# Editing an antibody Fv against a DUF1232 domain-containing protein

A phenylalanine stood out in the target site, at the point where a helix gave way to a loop of prolines, aspartates and aliphatic residues. The target was a DUF1232 domain-containing protein from Gammaproteobacteria, possibly just one domain of it. All structures and outcomes here were computed, and none was tested experimentally.

Target: MNEQEAKEKLESSSRKVTDKDIQHVLDKEQIIEEKVQKSGTLRKYFNVVKSMYGLVKAYWKGEYREIPWFTIAAIVTALLYVFNPLDVLPDVIPFLGLTDDALILAVCLKLVQQDLDDYEAWRAENDSPGSEHPDTNIE

Starting Fv: VH: QVQLQESGPGLVKPSETLSLTCTVSGGSEKPYVYTWIRQPPGKGLEWIGYINISGKTDYNPSLKSRVTISVDTSKSQFSLKLSSVTAADTAVYYCATIGQGDSITYYYTDVWGHGTTVTVSS VL: DIQMTQSPSSVSASVGDRVTITCRASQGISDYLAWYQQKPGKAPKLLIYAASTLQSGVPSRFSGSGSGTDFTLTISSLQPEDFATYYCQQFFDLPFTFGQGTKVEIK

H: and L: mark the binder's heavy and light chains, numbered sequentially along each; unprefixed residues belong to the target. The starting Fv, which the prediction could not place reliably, served as the first running best.

## H:Tyr50 to Glu, H:Thr105 to Leu, L:Phe92 to Trp

The predicted interaction with the target suffered. The edits put an acid in CDR-H2 and larger hydrophobic side chains in CDR-H3 and CDR-L3. Neither design had a dependable pose, so contacts could not explain the decline.

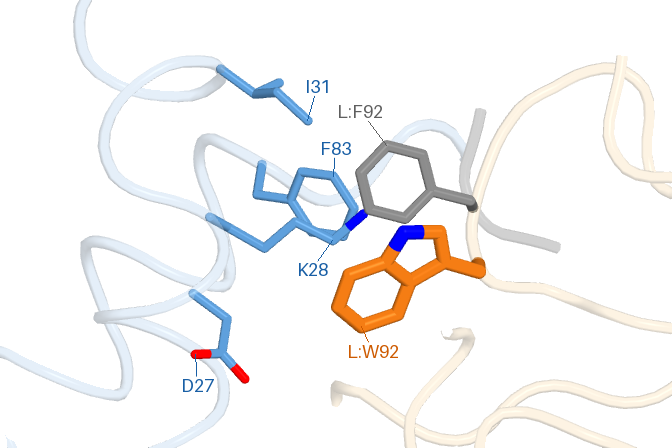
L:Phe92 to Trp with Asp27, Lys28, Ile31 and Phe83, showing the old side chain in gray, the new in orange and target residues in blue. These views use one predicted model apiece and draw its polar contacts as dashes; a bond that most other predictions lack is treated as absent in the text.

## H:Ile104 to Thr, L:Asp31 to Leu

This variant was a weaker predicted binder than the running best. CDR-H3 became more polar and CDR-L1 lost a negative charge, but the placement remained uncertain.

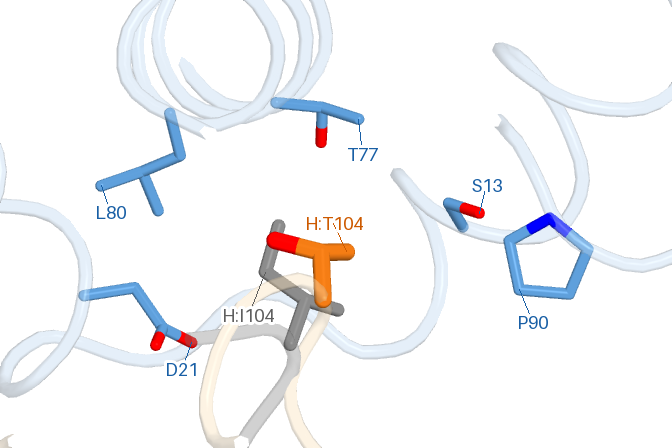
H:Ile104 to Thr with Ser13, Asp21, Thr77, Leu80 and Pro90.

## H:Ile104 to Arg, L:Leu94 to Phe

These edits were predicted to roughly preserve affinity. A positive charge in CDR-H3 and another ring in CDR-L3 left the pose unresolved, and neither was kept.

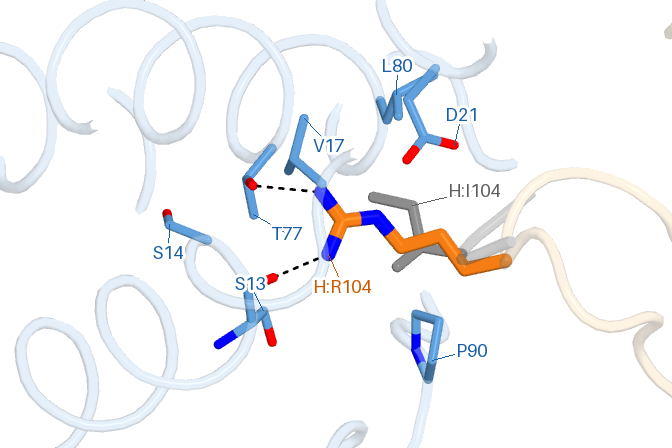
H:Ile104 to Arg with Ser13, Ser14, Val17, Asp21, Thr77, Leu80 and Pro90.

## H:Lys56 to Arg, H:Ile98 to Thr, L:Phe92 to Leu

Computed binding worsened. CDR-H2 kept its charge, CDR-H3 gained a hydroxyl and CDR-L3 lost a ring, again with no trustworthy contacts to interpret.

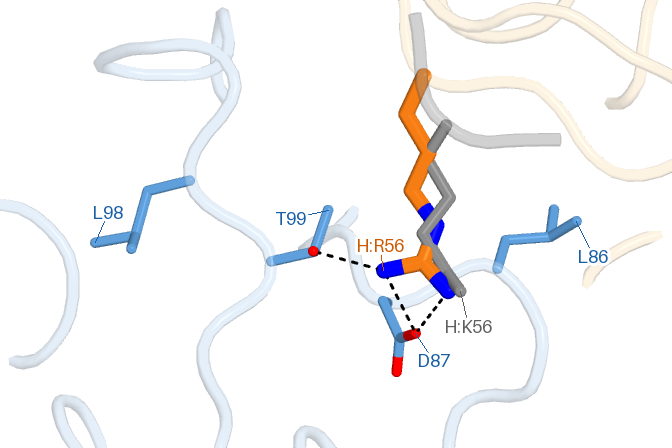
H:Lys56 to Arg with Leu86, Asp87, Leu98 and Thr99.

## H:Val33 to Ile, L:Phe92 to Val

The modelled interaction suffered with a slightly larger side chain in CDR-H1 and a much smaller one in CDR-L3. No clear pose emerged, and the starting Fv remained the running best.

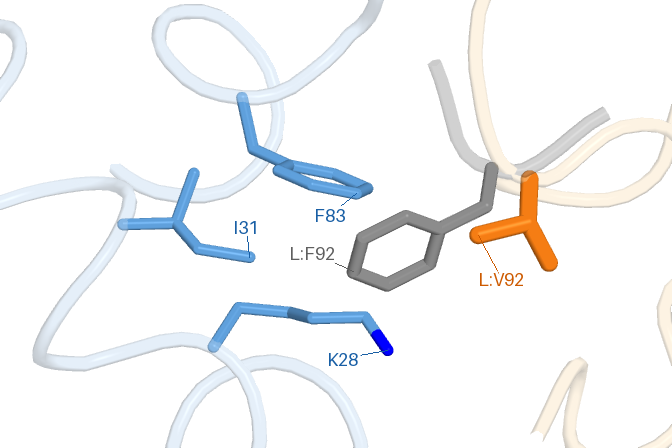
L:Phe92 to Val with Lys28, Ile31 and Phe83.

## H:Tyr32 to Arg, H:Ile53 to Val, H:Ser103 to Phe

This variant was a stronger predicted binder and became the running best. It also settled into a definite pose. H:Arg32 in CDR-H1 formed a salt bridge with Asp91, H:Phe103 in CDR-H3 rested against Thr77, and H:Val53 in CDR-H2 made no consistent contact. The charge pair and the added nonpolar surface could both have helped anchor the Fv.

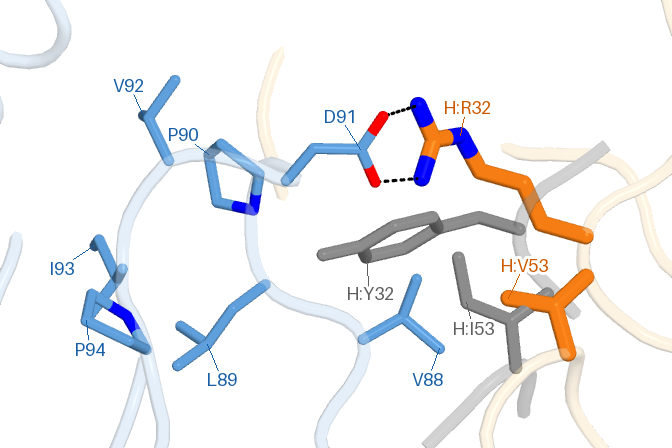
H:Tyr32 to Arg and H:Ile53 to Val with the target stretch from Val88 to Pro94.

## L:Ser30 to Asp

This edit was predicted to enhance affinity and was carried forward. The serine in CDR-L1 had made no lasting contact, whereas the aspartate lay against His24 and Asp27 and formed a salt bridge with Lys28. That pairing apparently outweighed both the nearby like charge of Asp27 and the loss of the bridge between H:Arg32 and Asp91.

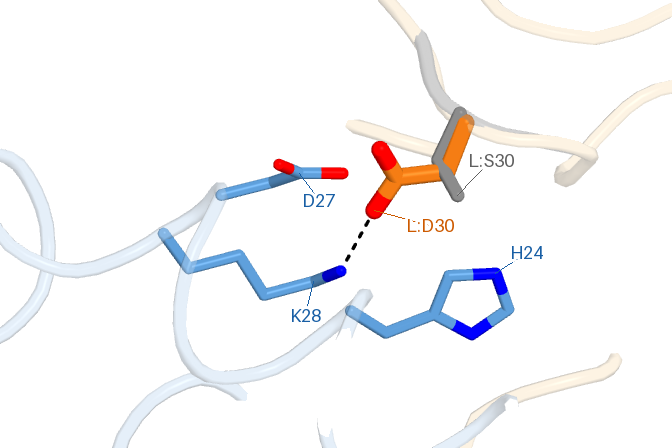
L:Ser30 to Asp with His24, Asp27 and Lys28, the old binder laid onto the new pose.

## H:Lys56 to Asn, L:Asp31 to Trp, L:Phe92 to Trp

Predicted binding worsened sharply, and the pose became unreliable. In the running best, H:Lys56 paired with Asp87, while L:Asp31 bridged to Lys20 and hydrogen-bonded to His24. L:Phe92 lay against Lys28, Ile31 and Phe83. Removing complementary charges probably hurt, and tryptophan may have been too bulky, but the effects could not be separated.

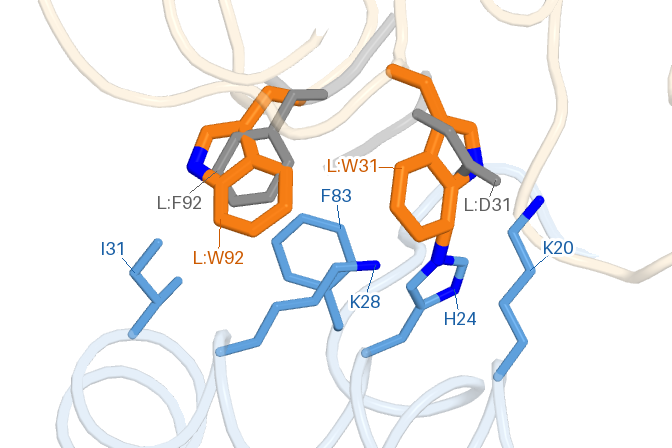
L:Phe92 to Trp and L:Asp31 to Trp with Lys20, His24, Lys28, Ile31 and Phe83.

## H:Asp102 to Glu, H:Ile104 to Pro, L:Phe92 to Tyr

The predicted interaction benefited, and all three edits entered the running best. H:Asp102 had only grazed Lys16; glutamate formed a salt bridge with it, plausibly through its longer reach. H:Pro104 sat against Asp21, whereas isoleucine had met Leu80 and Tyr81. L:Tyr92 kept the phenylalanine's partners. The gain came despite lost hydrogen bonds from H:Tyr106 to Lys20 and from L:Tyr32 to Lys28.

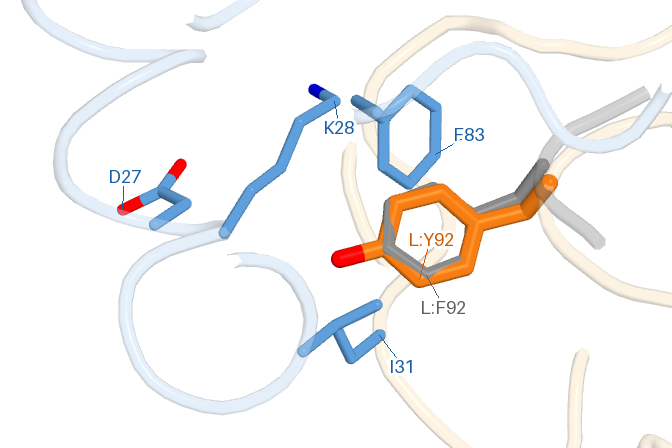
L:Phe92 to Tyr with Asp27, Lys28, Ile31 and Phe83.

## H:Tyr107 to Leu, L:Tyr32 to His

This variant was a far stronger predicted binder and became the running best. H:Tyr107 in CDR-H3 had hydrogen-bonded to Asn84 and covered Asn84, Pro85 and Leu86; leucine touched only Leu86. L:His32 in CDR-L1 retained the tyrosine's packing with Lys28 and Phe83 and added a hydrogen bond to Lys28.

Elsewhere, H:Gln100 gained a hydrogen bond to Asn84, H:Thr105 met Pro90 and L:Asp30 gained packing against Asp27, while H:Pro104 left Asp21. The smaller side chains may have let neighboring residues seat better, though neither edit was tried alone.

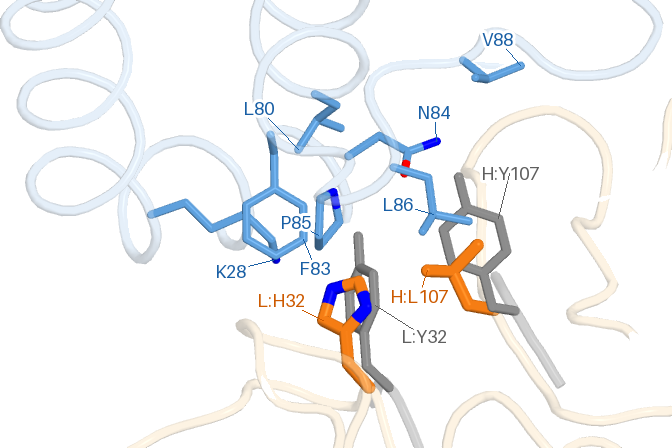
H:Tyr107 to Leu and L:Tyr32 to His with Lys28, Leu80, Phe83, Asn84, Pro85, Leu86 and Val88.

## H:Pro31 to Ile, L:Asp31 to Tyr, L:Tyr92 to Met

These edits were predicted to reduce affinity greatly, and the Fv could no longer be placed reliably. H:Pro31 in CDR-H1 had made no steady contact. The other edits removed the acid paired with Lys20 and the ring beside Lys28, Ile31 and Phe83, making them the likelier causes.

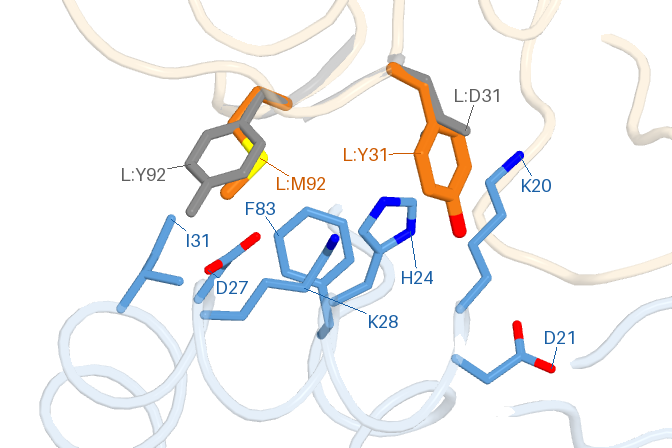
L:Tyr92 to Met and L:Asp31 to Tyr with Lys20, Asp21, His24, Asp27, Lys28, Ile31 and Phe83, the variant laid onto the earlier design's pose.

## H:Phe103 to His

Computed binding worsened greatly with this edit alone. Phenylalanine had spanned Ser13, Val17, Thr77, Leu80 and Tyr81. Histidine kept only Leu80 and hydrogen-bonded to Asp21. H:Asn52 also lost Val88, H:Gln100 lost Asn84 and H:Thr105 lost Pro90, although H:Val33 gained Val88 and L:Asp31 gained His24. The patch appeared to need a large nonpolar ring more than a hydrogen bond.

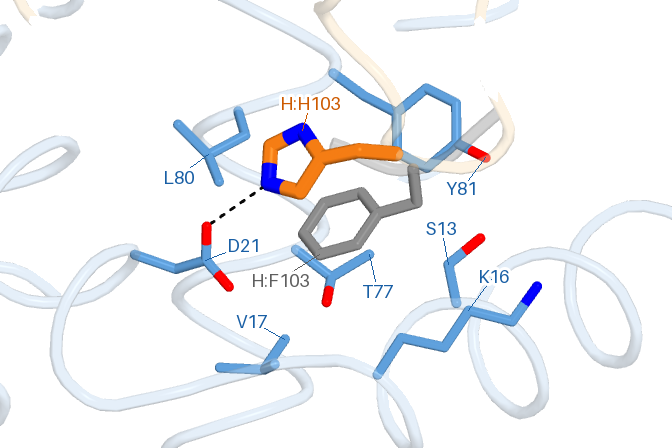
H:Phe103 to His with Ser13, Lys16, Val17, Asp21, Thr77, Leu80 and Tyr81.

## H:Val53 to Ile, H:Phe103 to Ile, L:Tyr92 to Leu

The modelled interaction suffered badly, and the pose shifted. H:Ile53, like the valine, made no regular contact. H:Ile103 touched Ser13, Lys16 and Val17 but gave up Thr77, Leu80 and Tyr81. L:Leu92 merely brushed Phe83 and Pro85, losing Lys28 and Ile31. New contacts, including H:Pro104 with Leu80, came alongside losses such as H:Thr105 with Pro90. Branched aliphatic side chains seemed unable to cover what the flat rings had.

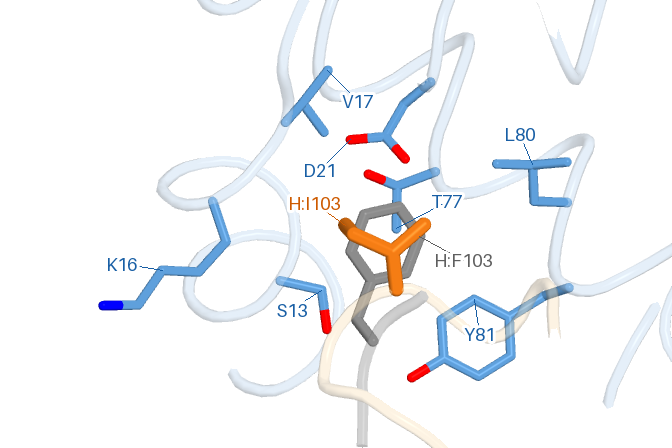
H:Phe103 to Ile with Ser13, Lys16, Val17, Asp21, Thr77, Leu80 and Tyr81.

## H:Tyr106 to Lys, L:Tyr92 to Phe

This variant was a far weaker predicted binder, which the contacts did little to explain. H:Tyr106 in CDR-H3 had only skimmed Lys20 and His24, and lysine skimmed just His24. L:Phe92 kept the tyrosine's partners. A positive charge near Lys20 may have been unfavorable, or the lost tyrosines may have supported the binder's loops.

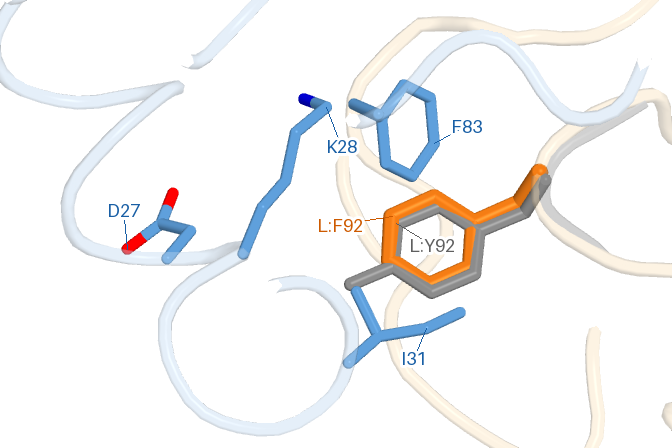
L:Tyr92 to Phe with Asp27, Lys28, Ile31 and Phe83.

## The overall best design

The best design was the variant that introduced H:Leu107 and L:His32. It also carried H:Arg32, H:Val53, H:Glu102, H:Phe103, H:Pro104, L:Asp30 and L:Tyr92. Its interface was modelled with confidence, and its predicted binding far exceeded that of the start.

Final Fv: VH: QVQLQESGPGLVKPSETLSLTCTVSGGSEKPRVYTWIRQPPGKGLEWIGYINVSGKTDYNPSLKSRVTISVDTSKSQFSLKLSSVTAADTAVYYCATIGQGEFPTYLYTDVWGHGTTVTVSS VL: DIQMTQSPSSVSASVGDRVTITCRASQGIDDHLAWYQQKPGKAPKLLIYAASTLQSGVPSRFSGSGSGTDFTLTISSLQPEDFATYYCQQFYDLPFTFGQGTKVEIK

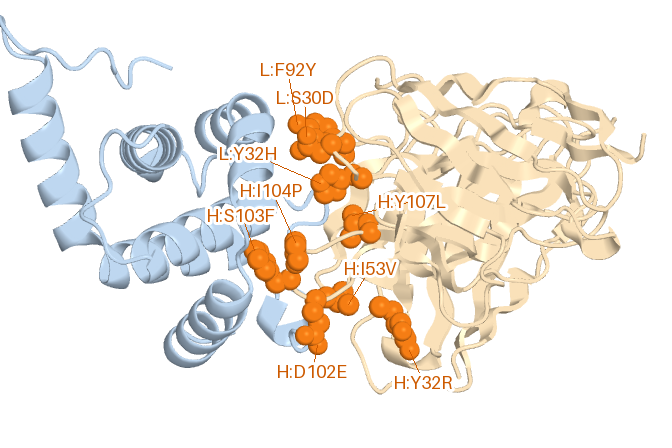
The whole final complex, with the target in pale blue, the binder in pale orange and side chains that differ from the start as orange spheres.

## What the predictions favored for this target

The predictions favored aromatic rings on two patches. H:Phe103 bridged the helices bearing Val17 and Leu80, and even histidine was a poor substitute. L:Tyr92 covered Lys28, Ile31 and Phe83 alongside the small, hydrogen-bonding L:His32, although no edit at either light-chain position was isolated.

They also favored acids facing the target's helical lysines: H:Glu102 at Lys16, L:Asp31 at Lys20 and, with the most direct evidence, L:Asp30 at Lys28. At Asp87 the charges were reversed, with H:Lys56 as partner.

The target loop took mostly nonpolar cover. H:Val33, H:Tyr50, H:Leu107 and L:Phe96 surrounded Leu86, and L:Leu94 joined L:Phe96 at Pro85. H:Asn52 and H:Thr105 met Val88 and Pro90, while H:Gln100 supplied a hydrogen bond to Asn84.

The predictions argued most clearly against giving up H:Phe103. On evidence from combined edits only, they also disfavored replacing L:Asp31 with a hydrophobic residue, neutralizing H:Lys56, putting an aliphatic side chain or tryptophan in place of L:Tyr92, and placing lysine at H:Tyr106.